The binder, an antibody Fv, covers a stretch of β-strands and the adjoining helix and loops on a bacterial BrnT family toxin, a surface where acidic side chains lie among aromatic and aliphatic ones.

Target: MRVAIIWDPAKNDANVRKHGVSFEEAQALFASGEDYLELFDDAHSDTEDRFIAIGPIARGLVLVVWTEWEDEVVRIISARWATPFERTLYINHPEGKP

Starting design: VH: QVQLQESGPGLVKPSETLSLTCTVSGFSFDYSYWHWVRQAPGKGLEWLGVIQHTGKAYYNTPFTSRLTISVDTSKNQFSLKLSSVTAADTAVYYCARKFLPSGFHWGQGTLVTVSS VL: EIVLTQSPDFQSVTPKEKVTITCRASQSVSRFLHWYQQKPDQSPKLLIKHTSTLVSGIPSRFSGSGSGTDFTLTINSLEAEDAATYYCQQNSRLSSTFGQGTKLEIK

Computed backbone of the complex, before any changes:
């Protein structure tokens, strides 16, 4: 079985200290079955494509920055609680429409 | 190595239910979106719907009354049932996987012919 | 629903020429636009993901560009094996849509 989601443990520790969200907790967004907002991170995609996922986990609405690692593997770069503005982006995004 | 494989009857009579199963190997069933797409002979690709491992499904609007997609995570399978078929439903049916905001990984496809 | 419109529907081309295929979306899809090649009796084959990222194993003569609503697939020196139908796809939503296809034939 391939590991689908990975991260740097040191970055995870720093992220917990800075934002109060672990990558273990944040990865639940991808498996939750909840529709989440996907964005391309234009500001930080100069050397590799970076993506943003905004959506719910058990303890709140999270924003996860991630990139693709070696085809079809998510590497989580950072995670934090969504701001009020980011929450409005999530609430207003179209869900699963053809 | 085949990672998605469609199976089911290749011939279905009009008014009956078309039923297909996609068997998945080599990937975790979690963390992915599982799609059905079809292609009528000589025509383009038509998205039918998607299901997650939780059983939550979304359907293309024209199919909402006739289409059911289901999942059996214990068997790493997801399935399609399309009721009340007509000749217009004759197509190659593909199952597909989406994990990243990338394109799909496609199965081989299976031709289903609707004919008396 | 997000509609993708490709141009042209069909093009007859000479080997070694540059070919350009366009895809226009009815709404912004950001960079979540992908290109496929499909040959008769085969599954679609992913060429370009995220607008411009070439998939491993795909020849470098293929490239993609654009963003938002206007996207382009380019084949910089057409080879005979490139005769196929090409599709754009968006999946900026859970639901996905495809362009109507562009058939390339060799003169």
């Amino acid at each position: 079985m391939r590991v689908a989601i990975i991260w740097d443990p040191a970055k995870n520790d720093a992220n917990v200290r800075k934002h109060g969200v672990s990558f273990e907790e944040a990865q639940a967004l991808f498996a939750s079955g909840e529709d989440y907002l996907e964005l391309f991170d234009d500001a930080h995609s100069d050397t590799e494509d970076r993506f943003i996922a905004i959506g719910p986990i058990a303890r709140g609405l999270v924003l996860v920055v991630w990139t693709e690692w070696e085809d079809e593997v998510v590497r989580i770069i950072s995670a934090r609680w969504a701001t009020p503005f980011e929450r409005t982006l999530y609430i207003n995004h179209p869900e699963g429409k053809p | 190595q085949v990672q998605l494989q469609e199976s089911g009857p290749g011939l279905v009579k009009p008014s009956e239910t078309l039923s297909l199963t996609c068997t998945v190997s080599g990937f975790s069933f979690d963390y992915s979106y599982w799609h059905w797409v079809r292609q009528a002979p000589g025509k383009g690709l038509e998205w039918l719907g998607v299901i997650q491992h939780t059983g939550k499904a979304y359907y293309n609007t024209p199919f909402t009354s006739r289409l059911t997609i289901s999942v059996d995570t214990s068997k790493n399978q997801f399935s399609l049932k399309l009721s009340s078929v007509t000749a217009a439903d004759t197509a190659v049916y593909y199952c597909a996987r989406k994990f990243l905001p990338s394109g799909f990984h496609w199965g081989q496809g299976t031709l289903v012919t609707v004919s008396s | 629903e997000i509609v993708l419109t490709q141009s042209p529907d069909f093009q007859s081309v000479t080997p070694k020429e540059k070919v350009t295929i366009t895809c226009r979306a009815s709404q912004s899809v950001s960079r979540f636009l992908h290109w496929y090649q499909q040959k008769p009796d085969q599954s679609p084959k992913l060429l370009i993901k995220h607008t411009s990222t070439l998939v491993s194993g795909i020849p470098s003569r293929f490239s993609g560009s654009g963003s938002g609503t206007d996207f382009t697939l380019t084949i910089n020196s057409l080879e005979a094996e490139d005769a196929a139908t090409y599709y754009c796809q968006q999946n900026s939503r859970l639901s996905s849509t495809f362009g109507q296809g562009t058939k390339l034939e060799i003169k």

All structures here are modelled, and every verdict on binding is a prediction drawn from them, not a measurement. Numbering is sequential along each chain rather than by an antibody scheme. Each candidate is compared with the working design, the best so far, and its edits are dropped unless stated otherwise.

## Candidate 1

Do heavy-chain F27R and K98H hurt binding?

Result: No, predicted binding is essentially unchanged. Heavy-chain position 27 only grazes the target with either residue. Heavy-chain His98 gives up lysine's salt bridge to target Glu38, suggesting that this bridge is dispensable here.

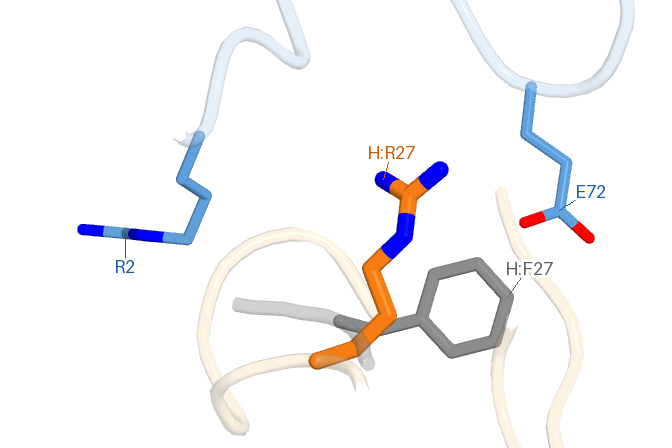
Heavy-chain F27R near target Arg2 and Glu72, with the old side chain gray, the new one orange and target residues blue. Each close-up shows one of several predicted models, with close polar atoms joined by dashes; the discussion ignores those that don't recur across predictions.

## Candidate 2

If the working design acquires heavy-chain Y31L and K56Q, which way does binding move?

Result: Probably nowhere; the prediction stays flat. Heavy-chain Tyr31 rests against target Ile5, Phe30 and Ala31, whereas leucine keeps only Ala31. Heavy-chain position 56 remains peripheral. The contacts do not explain why the lost packing is tolerated.

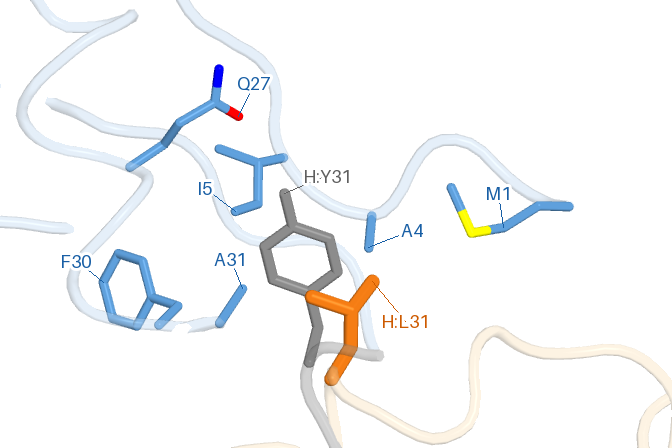
Heavy-chain Y31L near target Ile5, Phe30 and Ala31.

## Candidate 3

Is light-chain L94R neutral for binding?

Result: No, it is predicted to be beneficial. Leucine holds a hydrocarbon side chain against target Asp35. Arginine forms a salt bridge there and also lies against target Glu95, which gains a hydrogen bond from light-chain Ser92. Positive charge probably suits this acidic patch better. The edit joins the working design.

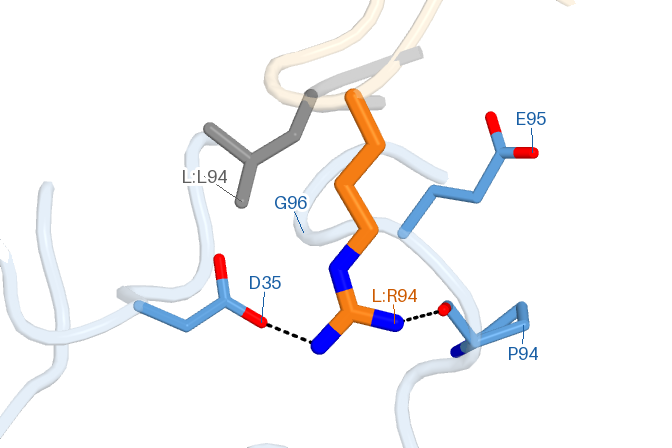
Light-chain L94R near target Asp35, Pro94 and Glu95.

## Candidate 4

How does binding shift with heavy-chain D30S and light-chain R31N?

Result: It is expected to weaken. Light-chain Asn31 still meets target Phe40 but lacks arginine's salt bridge to target Asp42. Heavy-chain position 30 stays marginal, so the lost charge pair is the likelier cause, though the edits are not separated.

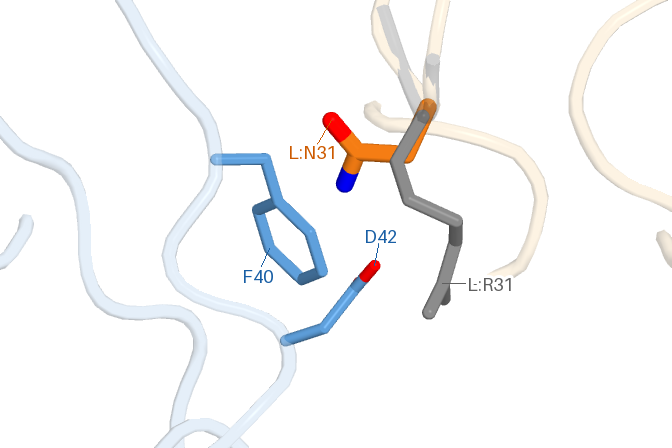
Light-chain R31N near target Phe40 and Asp42.

## Candidate 5

Does heavy-chain D30A, with light-chain N91D and R94L, hurt binding?

Result: Yes, it hurts predicted binding. Restoring light-chain Leu94 removes the salt bridge to target Asp35, while light-chain Asp91 brings a like charge near target Glu38. Either could be costly on an acidic surface. Heavy-chain Ala30 has no lasting contact.

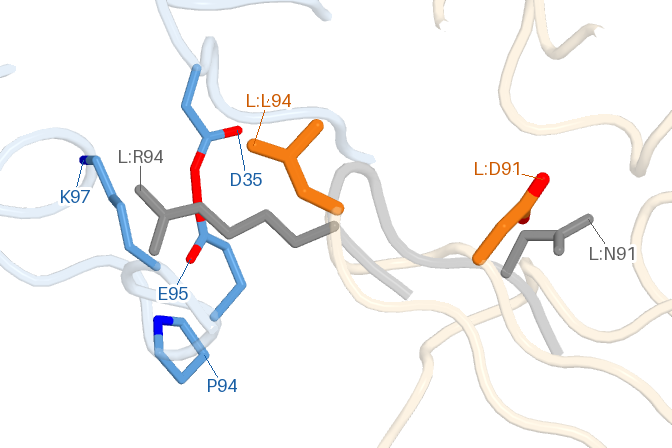
Light-chain R94L and N91D with target Asp35, Glu95 and Lys97.

## Candidate 6

Suppose the working design takes on heavy-chain S28L and P101L: where does binding go?

Result: It is predicted to stay level. Heavy-chain Leu101 keeps proline's contacts with target Phe51 and Trp66 and adds Glu38, while heavy-chain Leu28 loses serine's contact with target Met1. The effects may cancel, or both may be small.

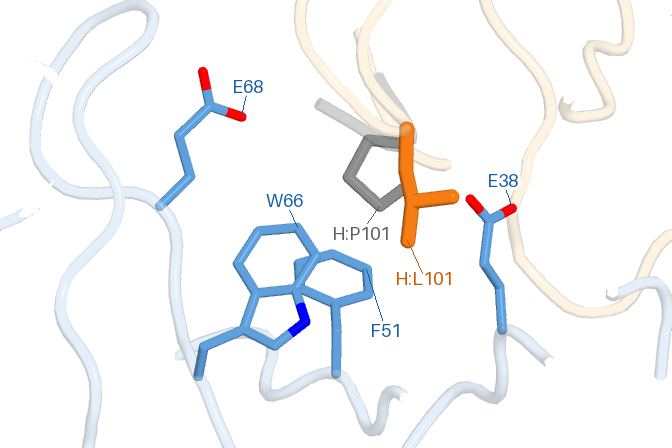
Heavy-chain P101L near target Glu38, Phe51 and Trp66.

## Candidate 7

Are heavy-chain K56R and P101T neutral as far as binding goes?

Result: No, the modelled effect is beneficial. Where lysine only brushes target Gly33, heavy-chain Arg56 hydrogen-bonds to its backbone and forms a salt bridge with target Asp35. Heavy-chain Thr101 gives up target Trp66 but hydrogen-bonds to target Glu68 through both side chain and backbone, which proline cannot do. Either edit could account for the gain, and both are carried forward.

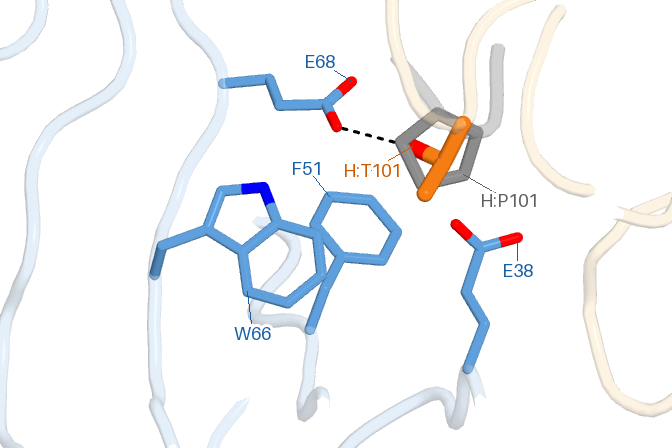
Heavy-chain P101T near target Glu38, Phe51, Trp66 and Glu68.

## Candidate 8

How does binding respond to heavy-chain Y33W and K98R plus light-chain T51V?

Result: It likely weakens, by prediction. Heavy-chain Arg98 gains a salt bridge to target Glu38, but neither heavy-chain Trp33 nor light-chain Val51 holds a contact. Heavy-chain Thr101 loses its backbone bond to target Glu68, and light-chain Phe32 leaves target Phe40. These losses may outweigh the new bridge.

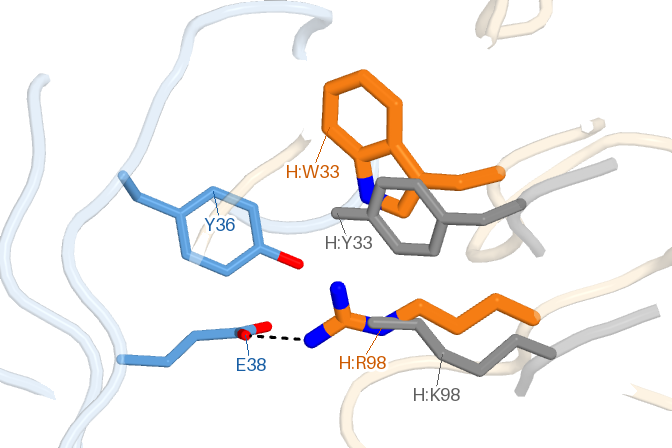
Heavy-chain Y33W and K98R with target Tyr36 and Glu38.

## Candidate 9

Do heavy-chain D30S, Y33W and Q52R hurt binding?

Result: No, they are predicted to help. All three positions go from glancing to steady contact. Heavy-chain Ser30 settles against target Ala31, and heavy-chain Arg52, long and rich in hydrogen-bond donors, reaches the backbone of target Phe30 and Glu34. Heavy-chain Trp33 covers target Asp35 and Tyr36, hydrogen-bonding to the latter. The same tryptophan finds no hold in candidate 8, so its fit seems to depend on its neighbours. All three edits are kept.

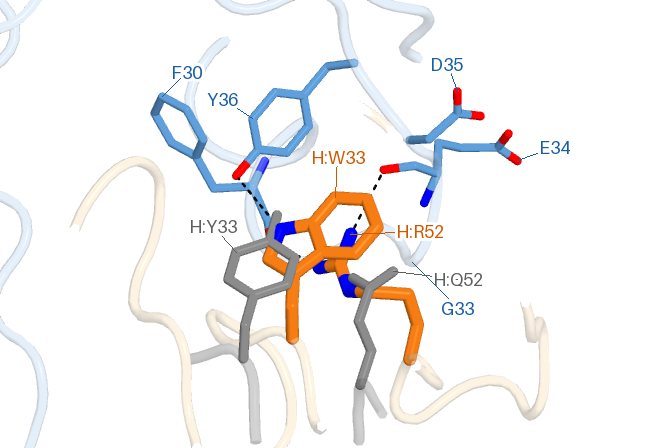
Heavy-chain Q52R and Y33W near target Phe30, Glu34, Asp35 and Tyr36.

## Candidate 10

If the working design acquires heavy-chain W33Y and T101W, which way does binding move?

Result: Sharply downward, in the prediction. Heavy-chain Tyr33 only skims target Tyr36, losing tryptophan's packing and hydrogen bond. Heavy-chain Trp101 reaches target Tyr36 and bonds to Glu38 but abandons Trp66, and heavy-chain Leu100 comes off target Val74. The bulky ring may displace the loop, although either edit could contribute.

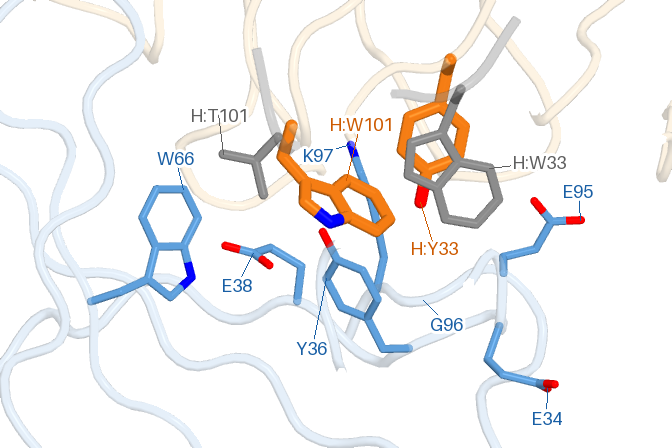
Heavy-chain T101W and W33Y near target Tyr36, Glu38 and Trp66.

## Candidate 11

Are heavy-chain R52Q and Y58N neutral for binding?

Result: No, they are predicted to be detrimental. Heavy-chain Gln52 still touches target Gly33 but lacks arginine's backbone hydrogen bonds, and heavy-chain Asn58 loses tyrosine's bond to target Asp35. Both replacements are polar, yet probably too short to reach those partners.

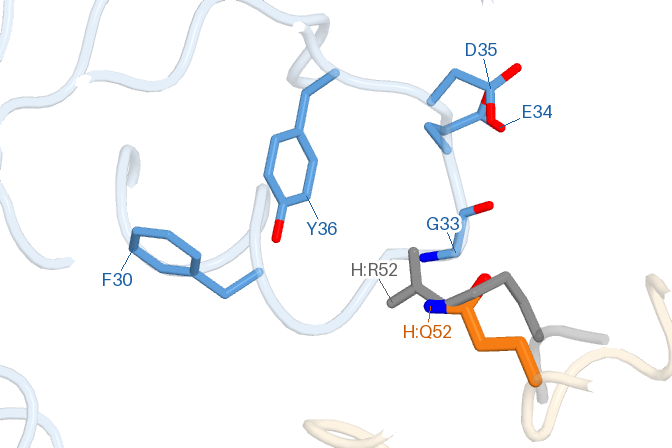
Heavy-chain R52Q near target Phe30, Gly33 and Glu34.

## Candidate 12

How does binding shift if the binder takes on light-chain S95N?

Result: It is expected to weaken. Serine and asparagine both merely graze target Glu95, so the direct contacts offer no explanation. The effect may be indirect: light-chain Phe32 and Asn91 lose target Lys97, and heavy-chain Tyr58 loses its bond to target Asp35.

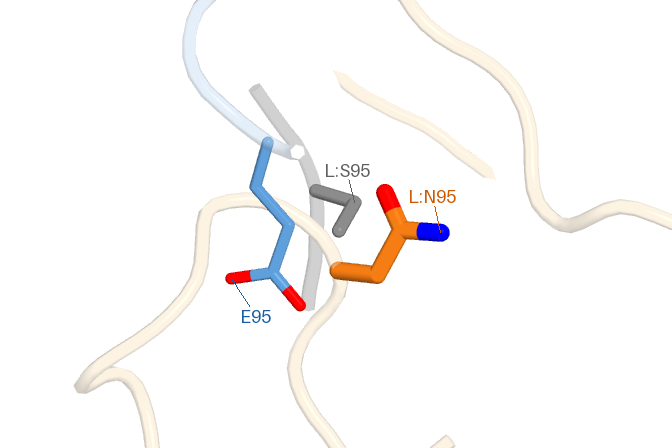
Light-chain S95N near target Glu95.

## Candidate 13

Do light-chain T51V and N91S hurt binding?

Result: Yes, computed binding suffers. Light-chain position 51 has no lasting contact either way. Light-chain Asn91 bonds through its backbone to target Lys97, and serine loses that bond. Since serine has the same backbone atoms, the asparagine side chain may help position the loop.

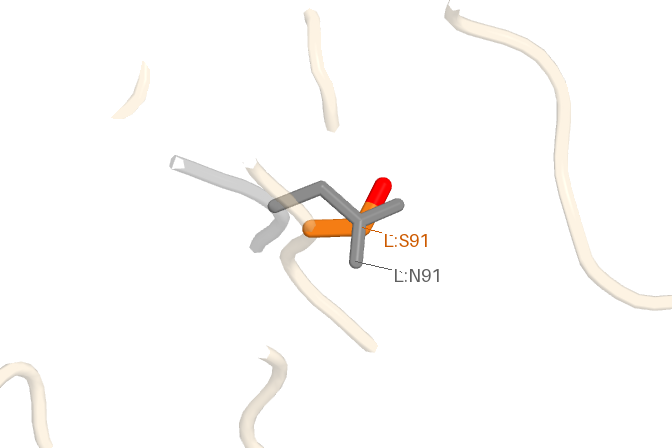
Light-chain N91S, with no target residue close enough to draw.

## Candidate 14

Suppose heavy-chain R52H and light-chain S30Y enter the working design: where does binding go?

Result: Predicted binding falls steeply. Heavy-chain His52, shorter than arginine and mostly uncharged, loses the bonds to the backbone of target Phe30 and Glu34. Heavy-chain Trp33 also loses its packing against target Asp35 and Tyr36. Light-chain Tyr30 gains contact with target Leu39, but its own effect is unknown. As in candidate 11, replacing the arginine accompanies a decline.

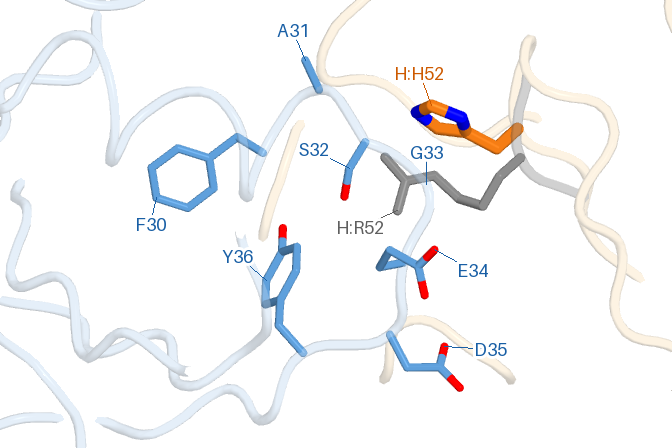
Heavy-chain R52H near target Phe30, Gly33 and Glu34.

## Candidate 15

Is light-chain F32Q a neutral edit?

Result: No, it is detrimental to modelled binding. The phenylalanine ring nestles among target Glu38, Leu39, Phe40, Phe51 and Lys97, while glutamine makes only fleeting contact. This partly hydrophobic patch probably prefers a broad nonpolar face to a flexible amide.

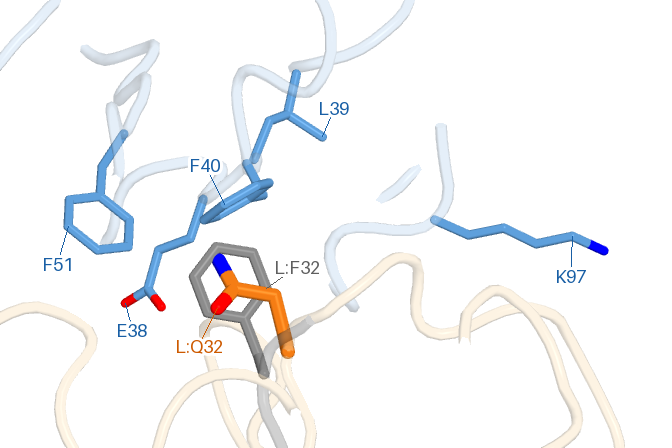
Light-chain F32Q near target Leu39, Phe40 and Phe51.

## Candidate 16

How does binding respond to light-chain S28G?

Result: It is not expected to shift. Serine only brushes target Lys97 and glycine holds no contact, so there seems little to lose at this rim position.

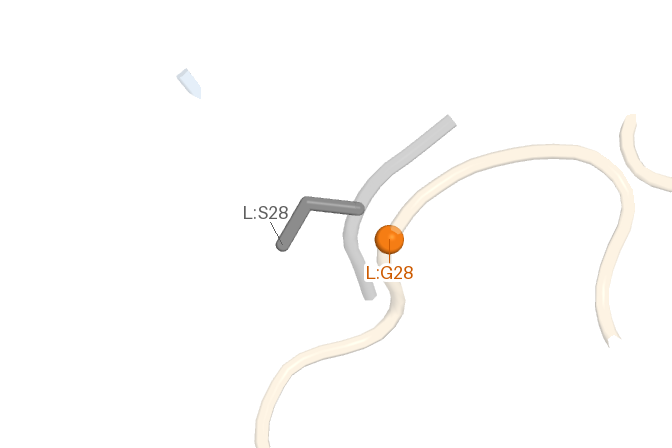
Light-chain S28G, with no target residue near enough to show.

## Candidate 17

Does light-chain R94K hurt binding?

Result: Yes, it is predicted to hurt. Lysine keeps the salt bridge to target Asp35, but trades arginine's packing and backbone bond at target Pro94 for contact with Glu95 and a backbone bond at Tyr36. Charge alone therefore seems insufficient, and arginine's flat, branched tip probably matters too.

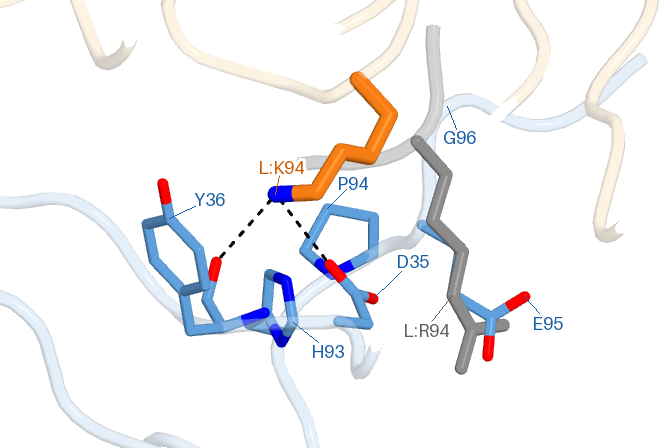
Light-chain R94K near target Asp35, Tyr36 and Pro94.

## Candidate 18

If the working design acquires heavy-chain G26W and R97K plus light-chain S95K, which way does binding move?

Result: Far downward, by prediction. Heavy-chain Lys97 preserves the salt bridge to target Glu72, heavy-chain Trp26 stays peripheral, and light-chain Lys95 loses only a faint contact. These changes do not explain so large a drop. Altered loop shapes are possible, since heavy-chain Trp33, Arg52 and Phe99 also lose contacts.

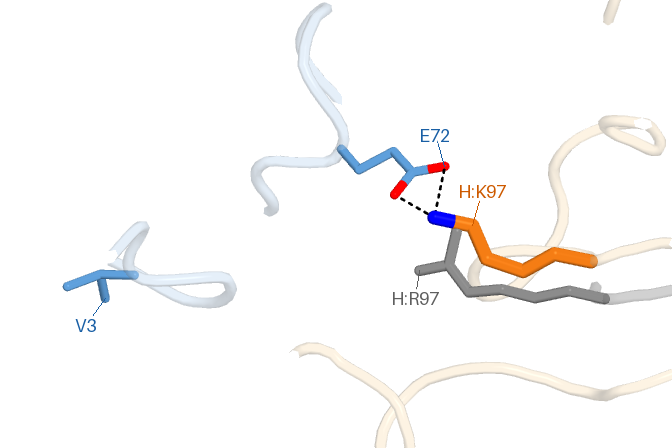
Heavy-chain R97K near target Val3 and Glu72.

## What does this target want from a binder?

The best design is candidate 9, with far better predicted binding than the start. It carries light-chain L94R and heavy-chain D30S, Y33W, Q52R, K56R and P101T.

Final design: VH: QVQLQESGPGLVKPSETLSLTCTVSGFSFSYSWWHWVRQAPGKGLEWLGVIRHTGRAYYNTPFTSRLTISVDTSKNQFSLKLSSVTAADTAVYYCARKFLTSGFHWGQGTLVTVSS VL: EIVLTQSPDFQSVTPKEKVTITCRASQSVSRFLHWYQQKPDQSPKLLIKHTSTLVSGIPSRFSGSGSGTDFTLTINSLEAEDAATYYCQQNSRRSSTFGQGTKLEIK

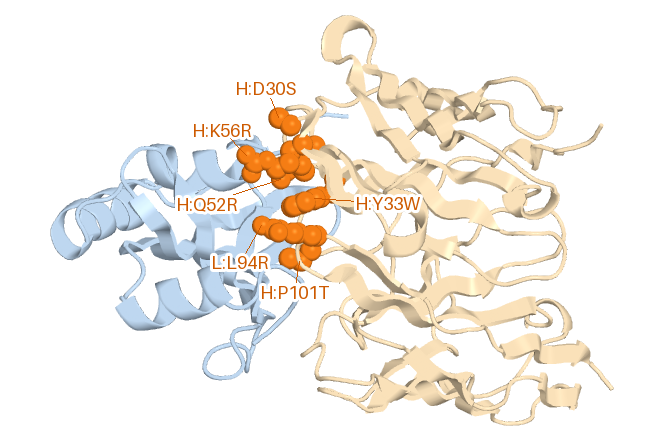
The final complex, with the target pale blue, the binder pale orange and side chains that differ from the start as orange spheres.

The predictions favor long hydrogen-bond donors around target Glu34 and Asp35. The clearest case is light-chain Arg94, which outperforms both leucine and lysine. Heavy-chain Arg52, Arg56, Trp33 and Tyr58 surround the same stretch, though their support comes from combined edits.

They also favor an aromatic ring at light-chain position 32, against target Phe40 and Phe51. Heavy-chain Phe99 and Leu100 cover the hydrophobic surface around target Val74, beside the compact, polar heavy-chain Thr101, while heavy-chain Arg97 pairs with target Glu72.

The predictions argue against shortening heavy-chain Arg52 or light-chain Arg31, making light-chain Phe32 polar, or disturbing light-chain Asn91 and Ser95, and possibly against a large ring at heavy-chain position 101. On this acidic surface, keeping or adding a salt bridge does not ensure better modelled binding: the favored designs pair charge with close packing and hydrogen bonds to the target's backbone.